# Substitutions in a minibinder against biotin carboxyl carrier protein

The target is the biotin carboxyl carrier protein of acetyl-CoA carboxylase from Acetobacteraceae, or possibly one domain of it.

Target sequence: MNTALIEALMARMRAEGVIELDYSCNGERIRLVRESEPTEALASVAPAPVVDEGTPSNDMPLPTQIEIRAQMAGQFYTCPGPGEAPFVTVNDEVTEGAPLYILEVMKMLNRMEAEFPCRIVAVLCENGTAVEIGTPLFRVERIDHAEG

Starting binder sequence: GKLRIKMRDFPEIEAELLKKENDKKATVLIRYEIGGREREVILFFEKISKNTIKVTYEDGNYFYINPAPSHHFPMKGLLYMIAEVFFNQ

Folding the sequences together gives this model.
Amino acid sequence: MNTALIEALMARMRAEGVIELDYSCNGERIRLVRESEPTEALASVAPAPVVDEGTPSNDMPLPTQIEIRAQMAGQFYTCPGPGEAPFVTVNDEVTEGAPLYILEVMKMLNRMEAEFPCRIVAVLCENGTAVEIGTPLFRVERIDHAEG
Amino acid sequence: GKLRIKMRDFPEIEAELLKKENDKKATVLIRYEIGGREREVILFFEKISKNTIKVTYEDGNYFYINPAPSHHFPMKGLLYMIAEVFFNQ
Repeated sequence: MNTALIEALMARMRAEGVIELDYSCNGERIRLVRESEPTEALASVAPAPVVDEGTPSNDMPLPTQIEIRAQMAGQFYTCPGPGEAPFVTVNDEVTEGAPLYILEVMKMLNRMEAEFPCRIVAVLCENGTAVEIGTPLFRVERIDHAEG
Repeated sequence: GKLRIKMRDFPEIEAELLKKENDKKATVLIRYEIGGREREVILFFEKISKNTIKVTYEDGNYFYINPAPSHHFPMKGLLYMIAEVFFNQ
């Protein structure tokens, strides 16, 4: 294994969020481990909730709750792996980009993320359930920020 | 060879090189466990160009991968890393 390959792998590990790569072949082993760094450019922790205070009158307010639905057919998973906690639970507040679930499509795993800040009101689909486009997965309340 | 990859908030992926026909074609077994289930998939990798690899399932369905990071589809980025390791060894 040459130095250039190792450097390229370390850079890619950083870009993809890989924390450990362990390769073995013909009795040789290479193990690449990144230091634990919680926040490169991924804002996995939102600031304290910012209340979006409009001054609506008797206008029709938008619904406070919306459903997050499957965008593809596949197998729905709430946990990243065996024995691990679910990505989210009821009453969790998440930021845009926070992982919510994995959708397995044709044996490829897609880590699906929140498209907007929200609070989890309900989890509507069981771990390991086959879903179709439009299947409700979560009920959430938007946590819109008024900041520009 | 065998390759094991860990990511935060994602299942651990194990890849095994089953066959390397030449410098441009390899057969790889992918394993992971999710939802209490073990999954295996055989993928056929073919270098199409310097930066593009065609990945084909056993049923003939396919997609392409490249060096660009895949922020929304981590499996594609992982597959490219796997290809880098197996084709360079």

All structures and binding effects described here come from computed models of the complex, not from measurement.

## The first strand and neighboring sites

The binder substitutions Arg8→Lys and Pro74→Val are together predicted to be advantageous, and this variant becomes the parent sequence. In the loop after the first strand, Lys8 keeps the backbone hydrogen bond to target Arg111 and adds a backbone pairing with target Gly17. In the binder helix, Val74 rests against Arg111 as the proline did. The added pairing may help, as may a helix freed of proline, but the two effects cannot be separated.

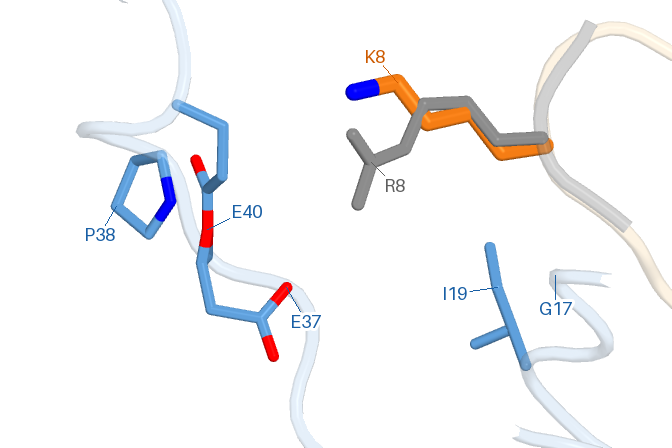
Binder Arg8→Lys near target Gly17, Ile19 and Glu40, with the old side chain in gray, the new one in orange and target residues in blue. In every panel, a dashed line is a polar contact in that particular model; some don't hold up in repeat predictions, and the text doesn't count them.

Combining Lys6→Phe with Asp9→Gln is predicted to be severely damaging, so the parent sequence stands. Phe6 preserves the first strand's backbone bonds to target Ile19 and Glu20, but Gln9 lacks the contacts that Asp9 makes with target Phe87 and Pro99. The binder shifts, gaining contacts around target Met106 while its loop loses those with target Arg111 and Ile102. Disturbance of this loop is a plausible cause, though either substitution could be responsible.

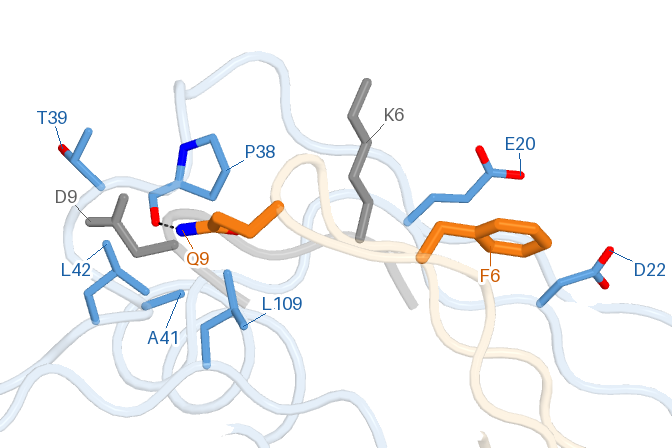
Binder Lys6→Phe and Asp9→Gln, with target residues including Glu20, Asp22 and Leu109.

Met7→Tyr is predicted to be tolerated without benefit and is not carried forward. Like methionine, the tyrosine lies against target Gly17 and Val18, and it also reaches target Glu16, hydrogen bonding to its backbone. This loop position evidently has room for a ring, although the added contacts bring no gain.

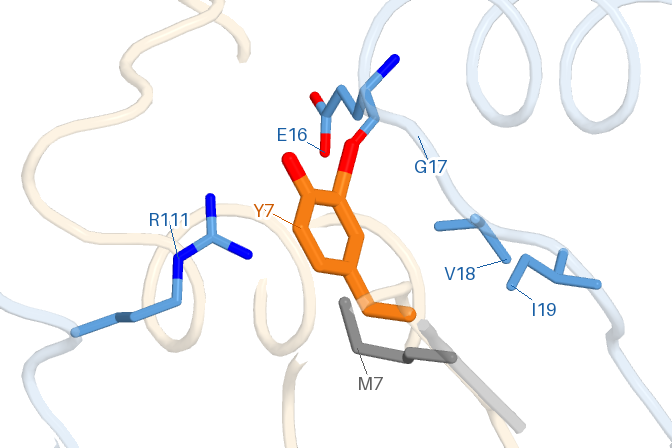
Binder Met7→Tyr beside target Glu16, Gly17 and Val18.

## The third strand and the helix

The variant with Ile34→His and His72→Leu is predicted to be highly damaging and is discarded. In the parent sequence, Ile34 of the third strand sits against target Tyr77, Ile102 and Leu109, whereas His72, in a loop, only grazes target residues 110 to 112. The variant cannot be placed reliably on the target. A polar imidazole on a hydrophobic patch is the likelier problem, but neither substitution is tested alone.

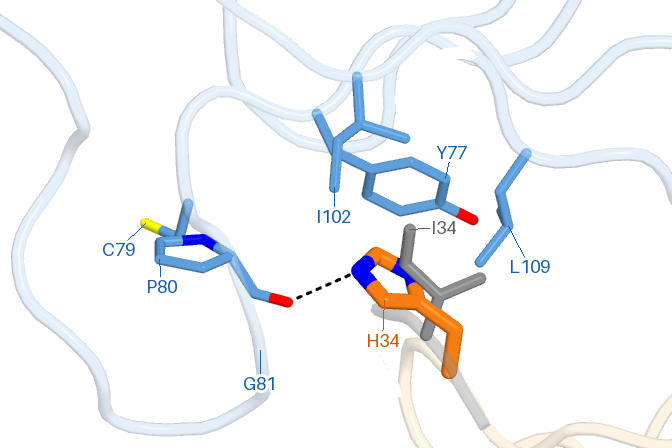
Binder Ile34→His among target Tyr77, Pro80, Ile102 and Leu109.

Two charge reversals, Glu33→Arg and Glu84→Arg, are predicted to be neutral and are not retained. Arg33 loosens the third strand's contact with target Pro82. On the binder helix, Glu84 only brushes target Leu5 and Leu9, and the arginine is similarly distant from target Ala8. Both positions appear peripheral enough to accept either charge.

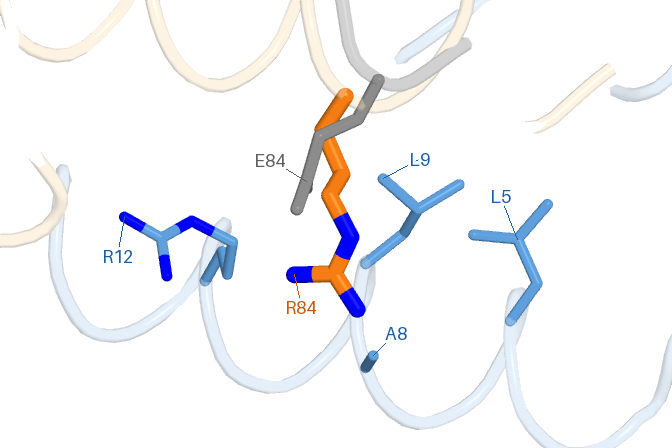
Binder Glu84→Arg near target Leu5, Ala8, Leu9 and Arg12.

Binding is predicted to be essentially unchanged by Met81→Trp, and the parent sequence is kept. This helix methionine contacts target Arg12, Met13 and Leu21. Tryptophan gives up Met13 and extends to target Leu9 and Val18, while binder Pro67 and Val74 lose their contacts with target Arg12 and Arg111, respectively. The larger side chain seems to redistribute the packing without improving it.

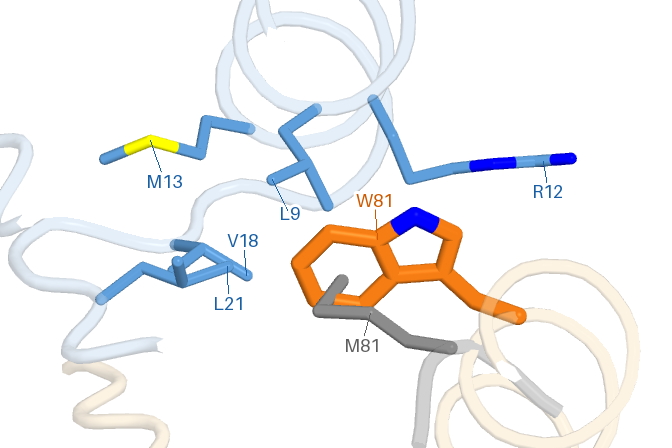
Binder Met81→Trp against target Leu9, Arg12, Met13, Val18 and Leu21.

## The paired strand edge and its surroundings

Ile5→Lys together with Leu43→Val is predicted to be strongly damaging, and both are dropped. Ile5 projects from the first strand onto target Val18, while Leu43 in the fourth strand scarcely reaches target Met108. No dependable binding arrangement emerges for the variant. A charge at the hydrophobic Val18 contact could account for this, although shortening Leu43 might also disturb the binder's own packing.

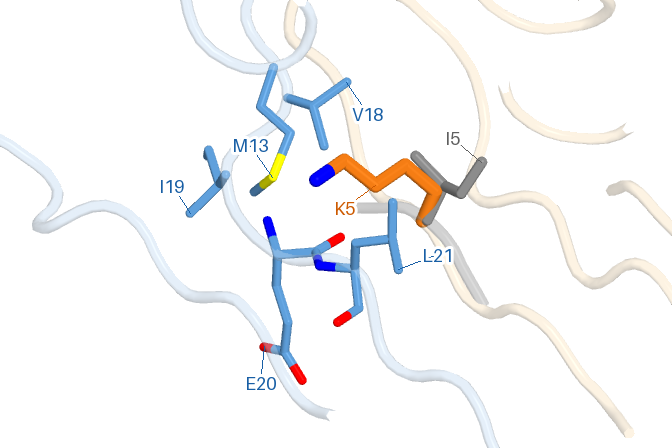
Binder Ile5→Lys, laid onto the parent sequence's pose, near target Met13, Val18 and Leu21.

The conservative substitution Arg4→Lys is predicted to be tolerated, with no gain, and is left out. Both residues pair with target Asp22 through the backbone, an interaction that does not require a guanidinium group.

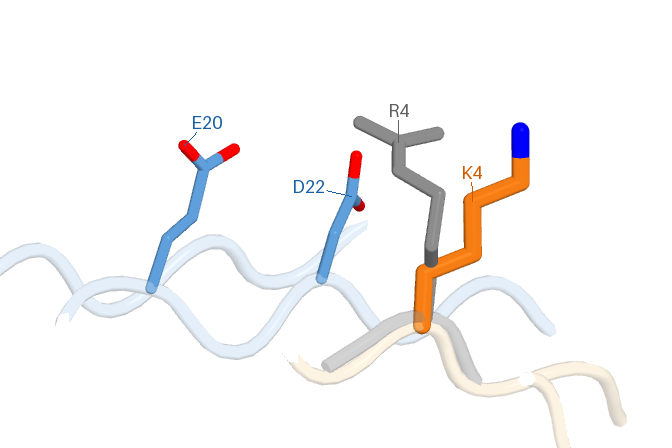
Binder Arg4→Lys opposite target Glu20 and Asp22.

For Asp9→Pro with Phe10→Leu, the predicted effect is very damaging, and the parent sequence remains. Binder Asp9 normally contacts target Phe87 and Pro99, and Phe10 lies across target Ile102, Leu109 and Arg111. The model no longer settles on a trustworthy complex. Proline may distort the loop, and leucine may cover less of the hydrophobic surface. Their shares of the loss are unknown.

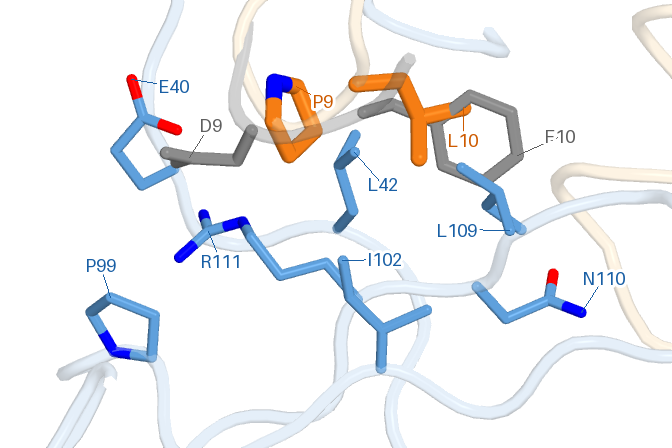
Binder Asp9→Pro and Phe10→Leu near target Pro99, Ile102, Leu109 and Arg111.

Pairing Arg4→Lys with Glu84→Gln is predicted to be neutral, so neither is adopted. Lys4 again maintains the backbone bond to target Asp22. Gln84 moves into contact with target Leu9, while binder Met81 loses target Leu21. As with arginine, the result suggests that binder position 84 does not need a negative charge.

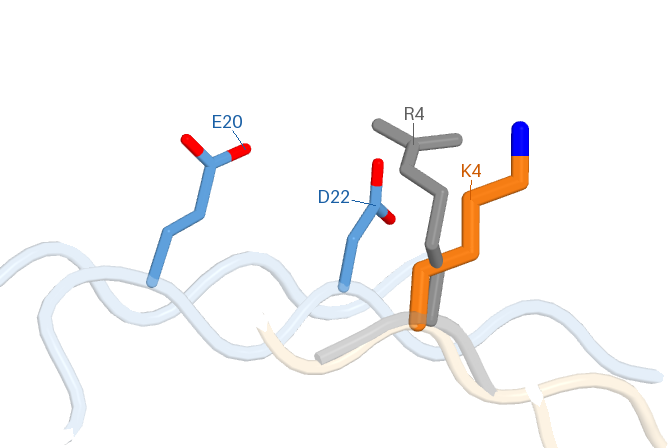
Binder Arg4→Lys alongside target Glu20 and Asp22.

On its own, Ile5→Arg is predicted to be severely damaging and is rejected. The arginine contacts target Leu21 in place of Val18, and binder Leu79 gains a contact with target Met108. Because this substitution is isolated, it supports the inference from the lysine variant that a long, charged side chain is poorly suited to the hydrophobic surface beside the paired strands.

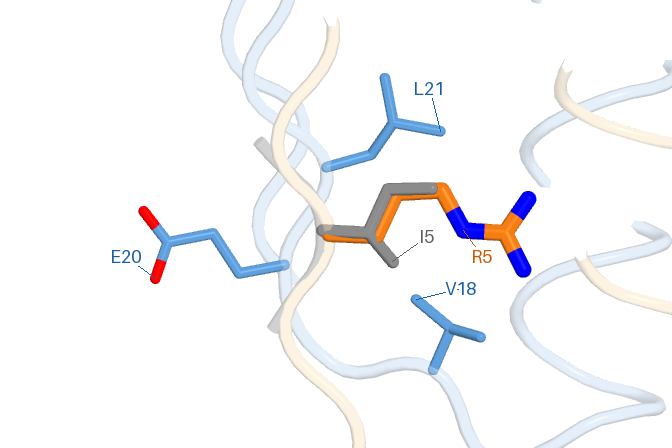
Binder Ile5→Arg near target Val18, Glu20 and Leu21.

## The sheet face, loops and helix

Val41→Phe and Phe73→Asn are jointly predicted to be advantageous, and both enter the parent sequence. On the fourth strand, Val41 touches only target Lys107, whereas the phenylalanine spans Lys107 and Met108. In the loop before the helix, Asn73 largely withdraws from target Asn110, which Phe73 contacted, and binder Glu40 loses its backbone bond to Lys107. Aromatic packing on the Met108 side chain is a reasonable explanation for the gain, but the asparagine may also contribute.

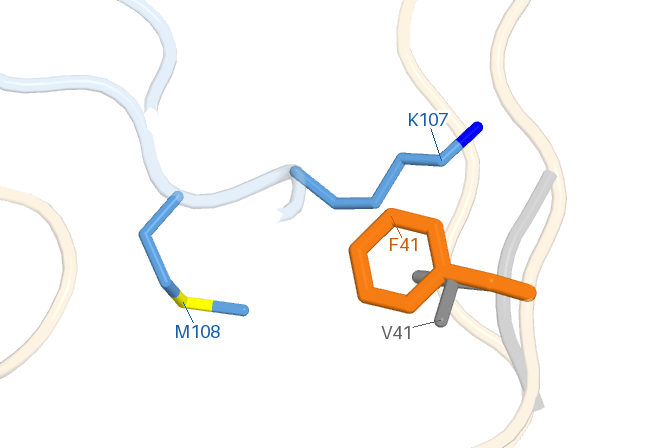
Binder Val41→Phe beside target Lys107 and Met108.

The substitutions Glu33→Asp and Arg39→Tyr are predicted to be tolerated but no better, leaving the new parent sequence in place. Asp33 retains the contact with target Pro82. On the fourth strand, Tyr39 replaces a salt bridge to target Glu104 with hydrogen bonds to Glu104 and target Tyr77, and packs against both and against target Lys107. Binder Tyr32 meanwhile loses its bond to Glu104, so gains and losses may cancel.

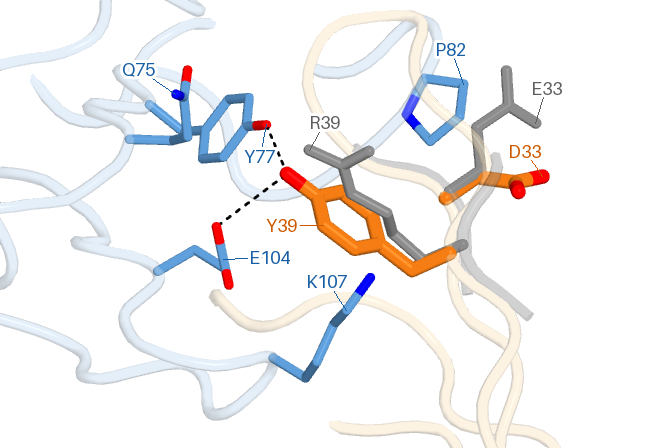
Binder Arg39→Tyr and Glu33→Asp, with target Tyr77, Pro82, Glu104 and Lys107.

Introducing Met7→Ile and Phe41→Ile is predicted to be damaging, and the variant is set aside. Ile7 keeps the contact with target Gly17 and adds target Val18, while Ile41 still reaches target Lys107 and Met108. The contacts therefore do not explain the decline. Loss of the flat ring at 41 or branching at 7 might be responsible.

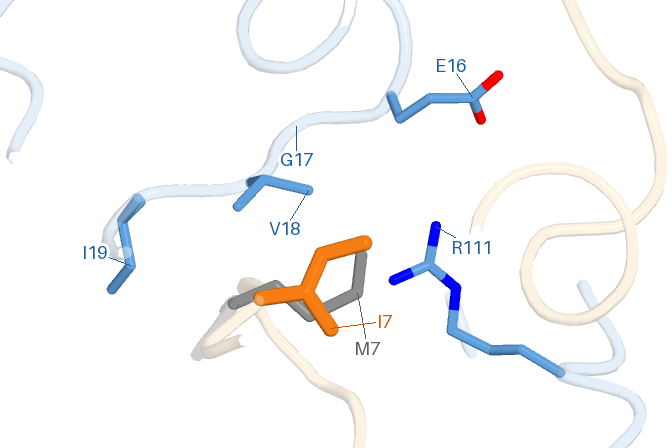
Binder Met7→Ile near target Glu16, Gly17 and Val18.

A variant carrying Gly1→Ser and Phe63→Val is also predicted to be damaging and is not kept. Ser1 brings the binder's amino terminus into firmer contact with target Tyr23 and Cys25. In the sixth strand, however, Val63 hardly reaches target Met108, against which Phe63 rests, and binder Phe41 loses Met108 as well. Weaker enclosure of this methionine probably underlies the result, although the serine is not tested separately.

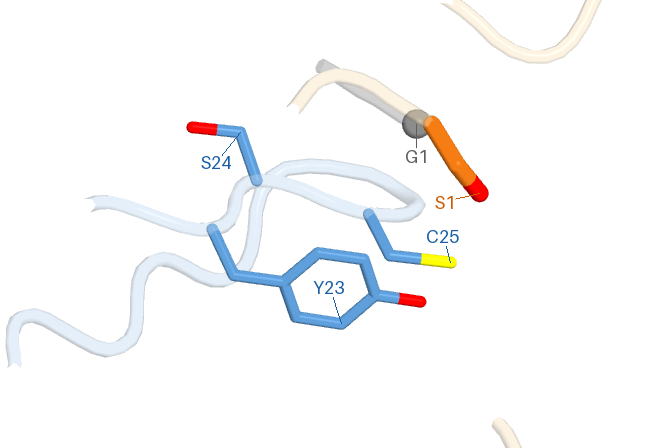
Binder Gly1→Ser beside target Tyr23, Ser24 and Cys25.

Little change is predicted for Met7→Gln with Pro67→Ala, and the parent sequence is retained. Gln7 contacts target Gly17 and Val18 and, like the earlier tyrosine, hydrogen bonds to the backbone of target Glu16. In the loop before the helix, Ala67 preserves proline's backbone bond to target Arg12. Neither original side chain appears essential.

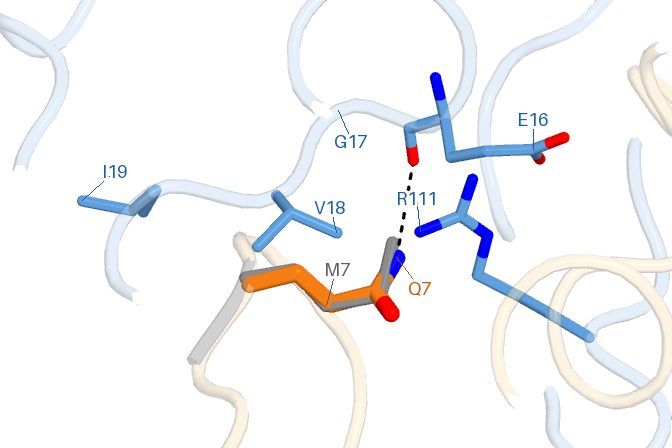
Binder Met7→Gln with target Glu16, Gly17 and Val18.

The single substitution Met81→Arg is predicted to be advantageous and is carried forward. The helix methionine contacts target Arg12, Met13, Val18 and Leu21. Arginine keeps Met13 and forms a salt bridge with target Glu16, at the cost of lying near the like-charged Arg12, which loses its contacts with binder Tyr80 and Glu84. Binder Lys6 also gains a salt bridge with target Glu84. Since added bulk from tryptophan was neutral in an earlier parent sequence, charge pairing is the more plausible source of the benefit.

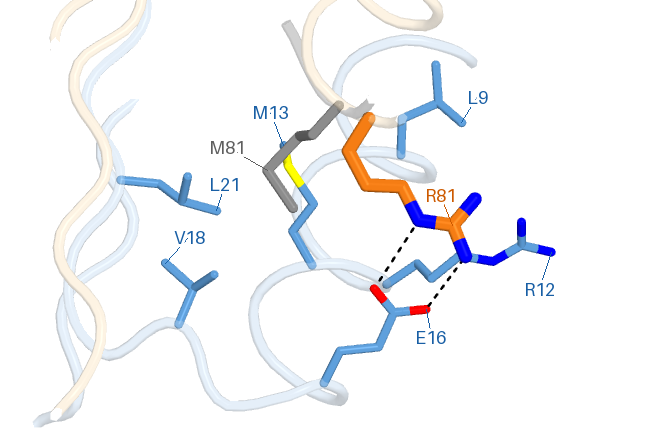
Binder Met81→Arg among target Arg12, Met13, Glu16, Val18 and Leu21.

## The complete interface

The best design carries Arg8→Lys, Val41→Phe, Phe73→Asn, Pro74→Val and Met81→Arg. It is predicted to bind far better than the starting design, with a confidently modelled interface.

Final binder sequence: GKLRIKMKDFPEIEAELLKKENDKKATVLIRYEIGGREREFILFFEKISKNTIKVTYEDGNYFYINPAPSHHNVMKGLLYRIAEVFFNQ

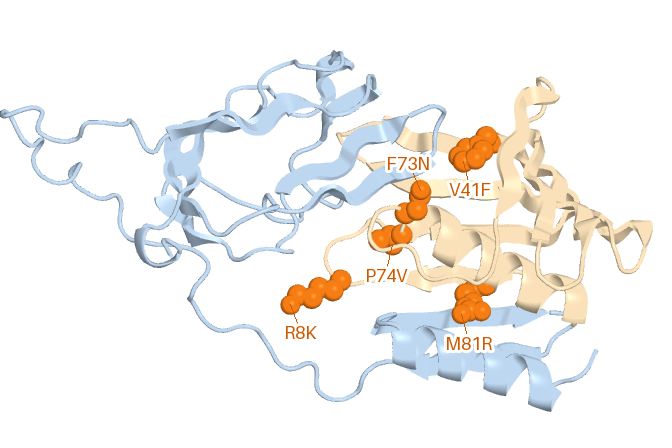
The whole final complex, with the target in pale blue, the binder in pale orange and side chains that differ from the start as orange spheres.

The predictions favor a binder whose first strand pairs through backbone positions 2, 4 and 6 with target residues 19 to 24, with a hydrophobic residue such as Ile5 facing target Val18 and Leu21. They favor preserving the binder's Asp9, Phe10 and Pro11 loop, with Phe10, Pro11 and Ile34 covering the hydrophobic patch around target Ile102 and Leu109. Aromatic side chains at binder positions 41 and 63 appear to suit target Met108, although this evidence comes from paired substitutions. Target Glu104 accepts arginine or tyrosine at binder position 39. On the binder helix, arginine at 81 is preferred for pairing with target Glu16, while Val85 and Phe86, which were never varied, contact target Tyr23.

Binder positions 4, 7, 33, 67 and 84 accept some variation with no predicted gain, and additional contacts alone are a poor guide to improvement. The clearest thing to avoid is a positive charge at binder position 5. The predictions also argue, less specifically, against replacing Asp9 along with Lys6 or Phe10, placing histidine at 34, or shrinking the aromatic residues around target Met108.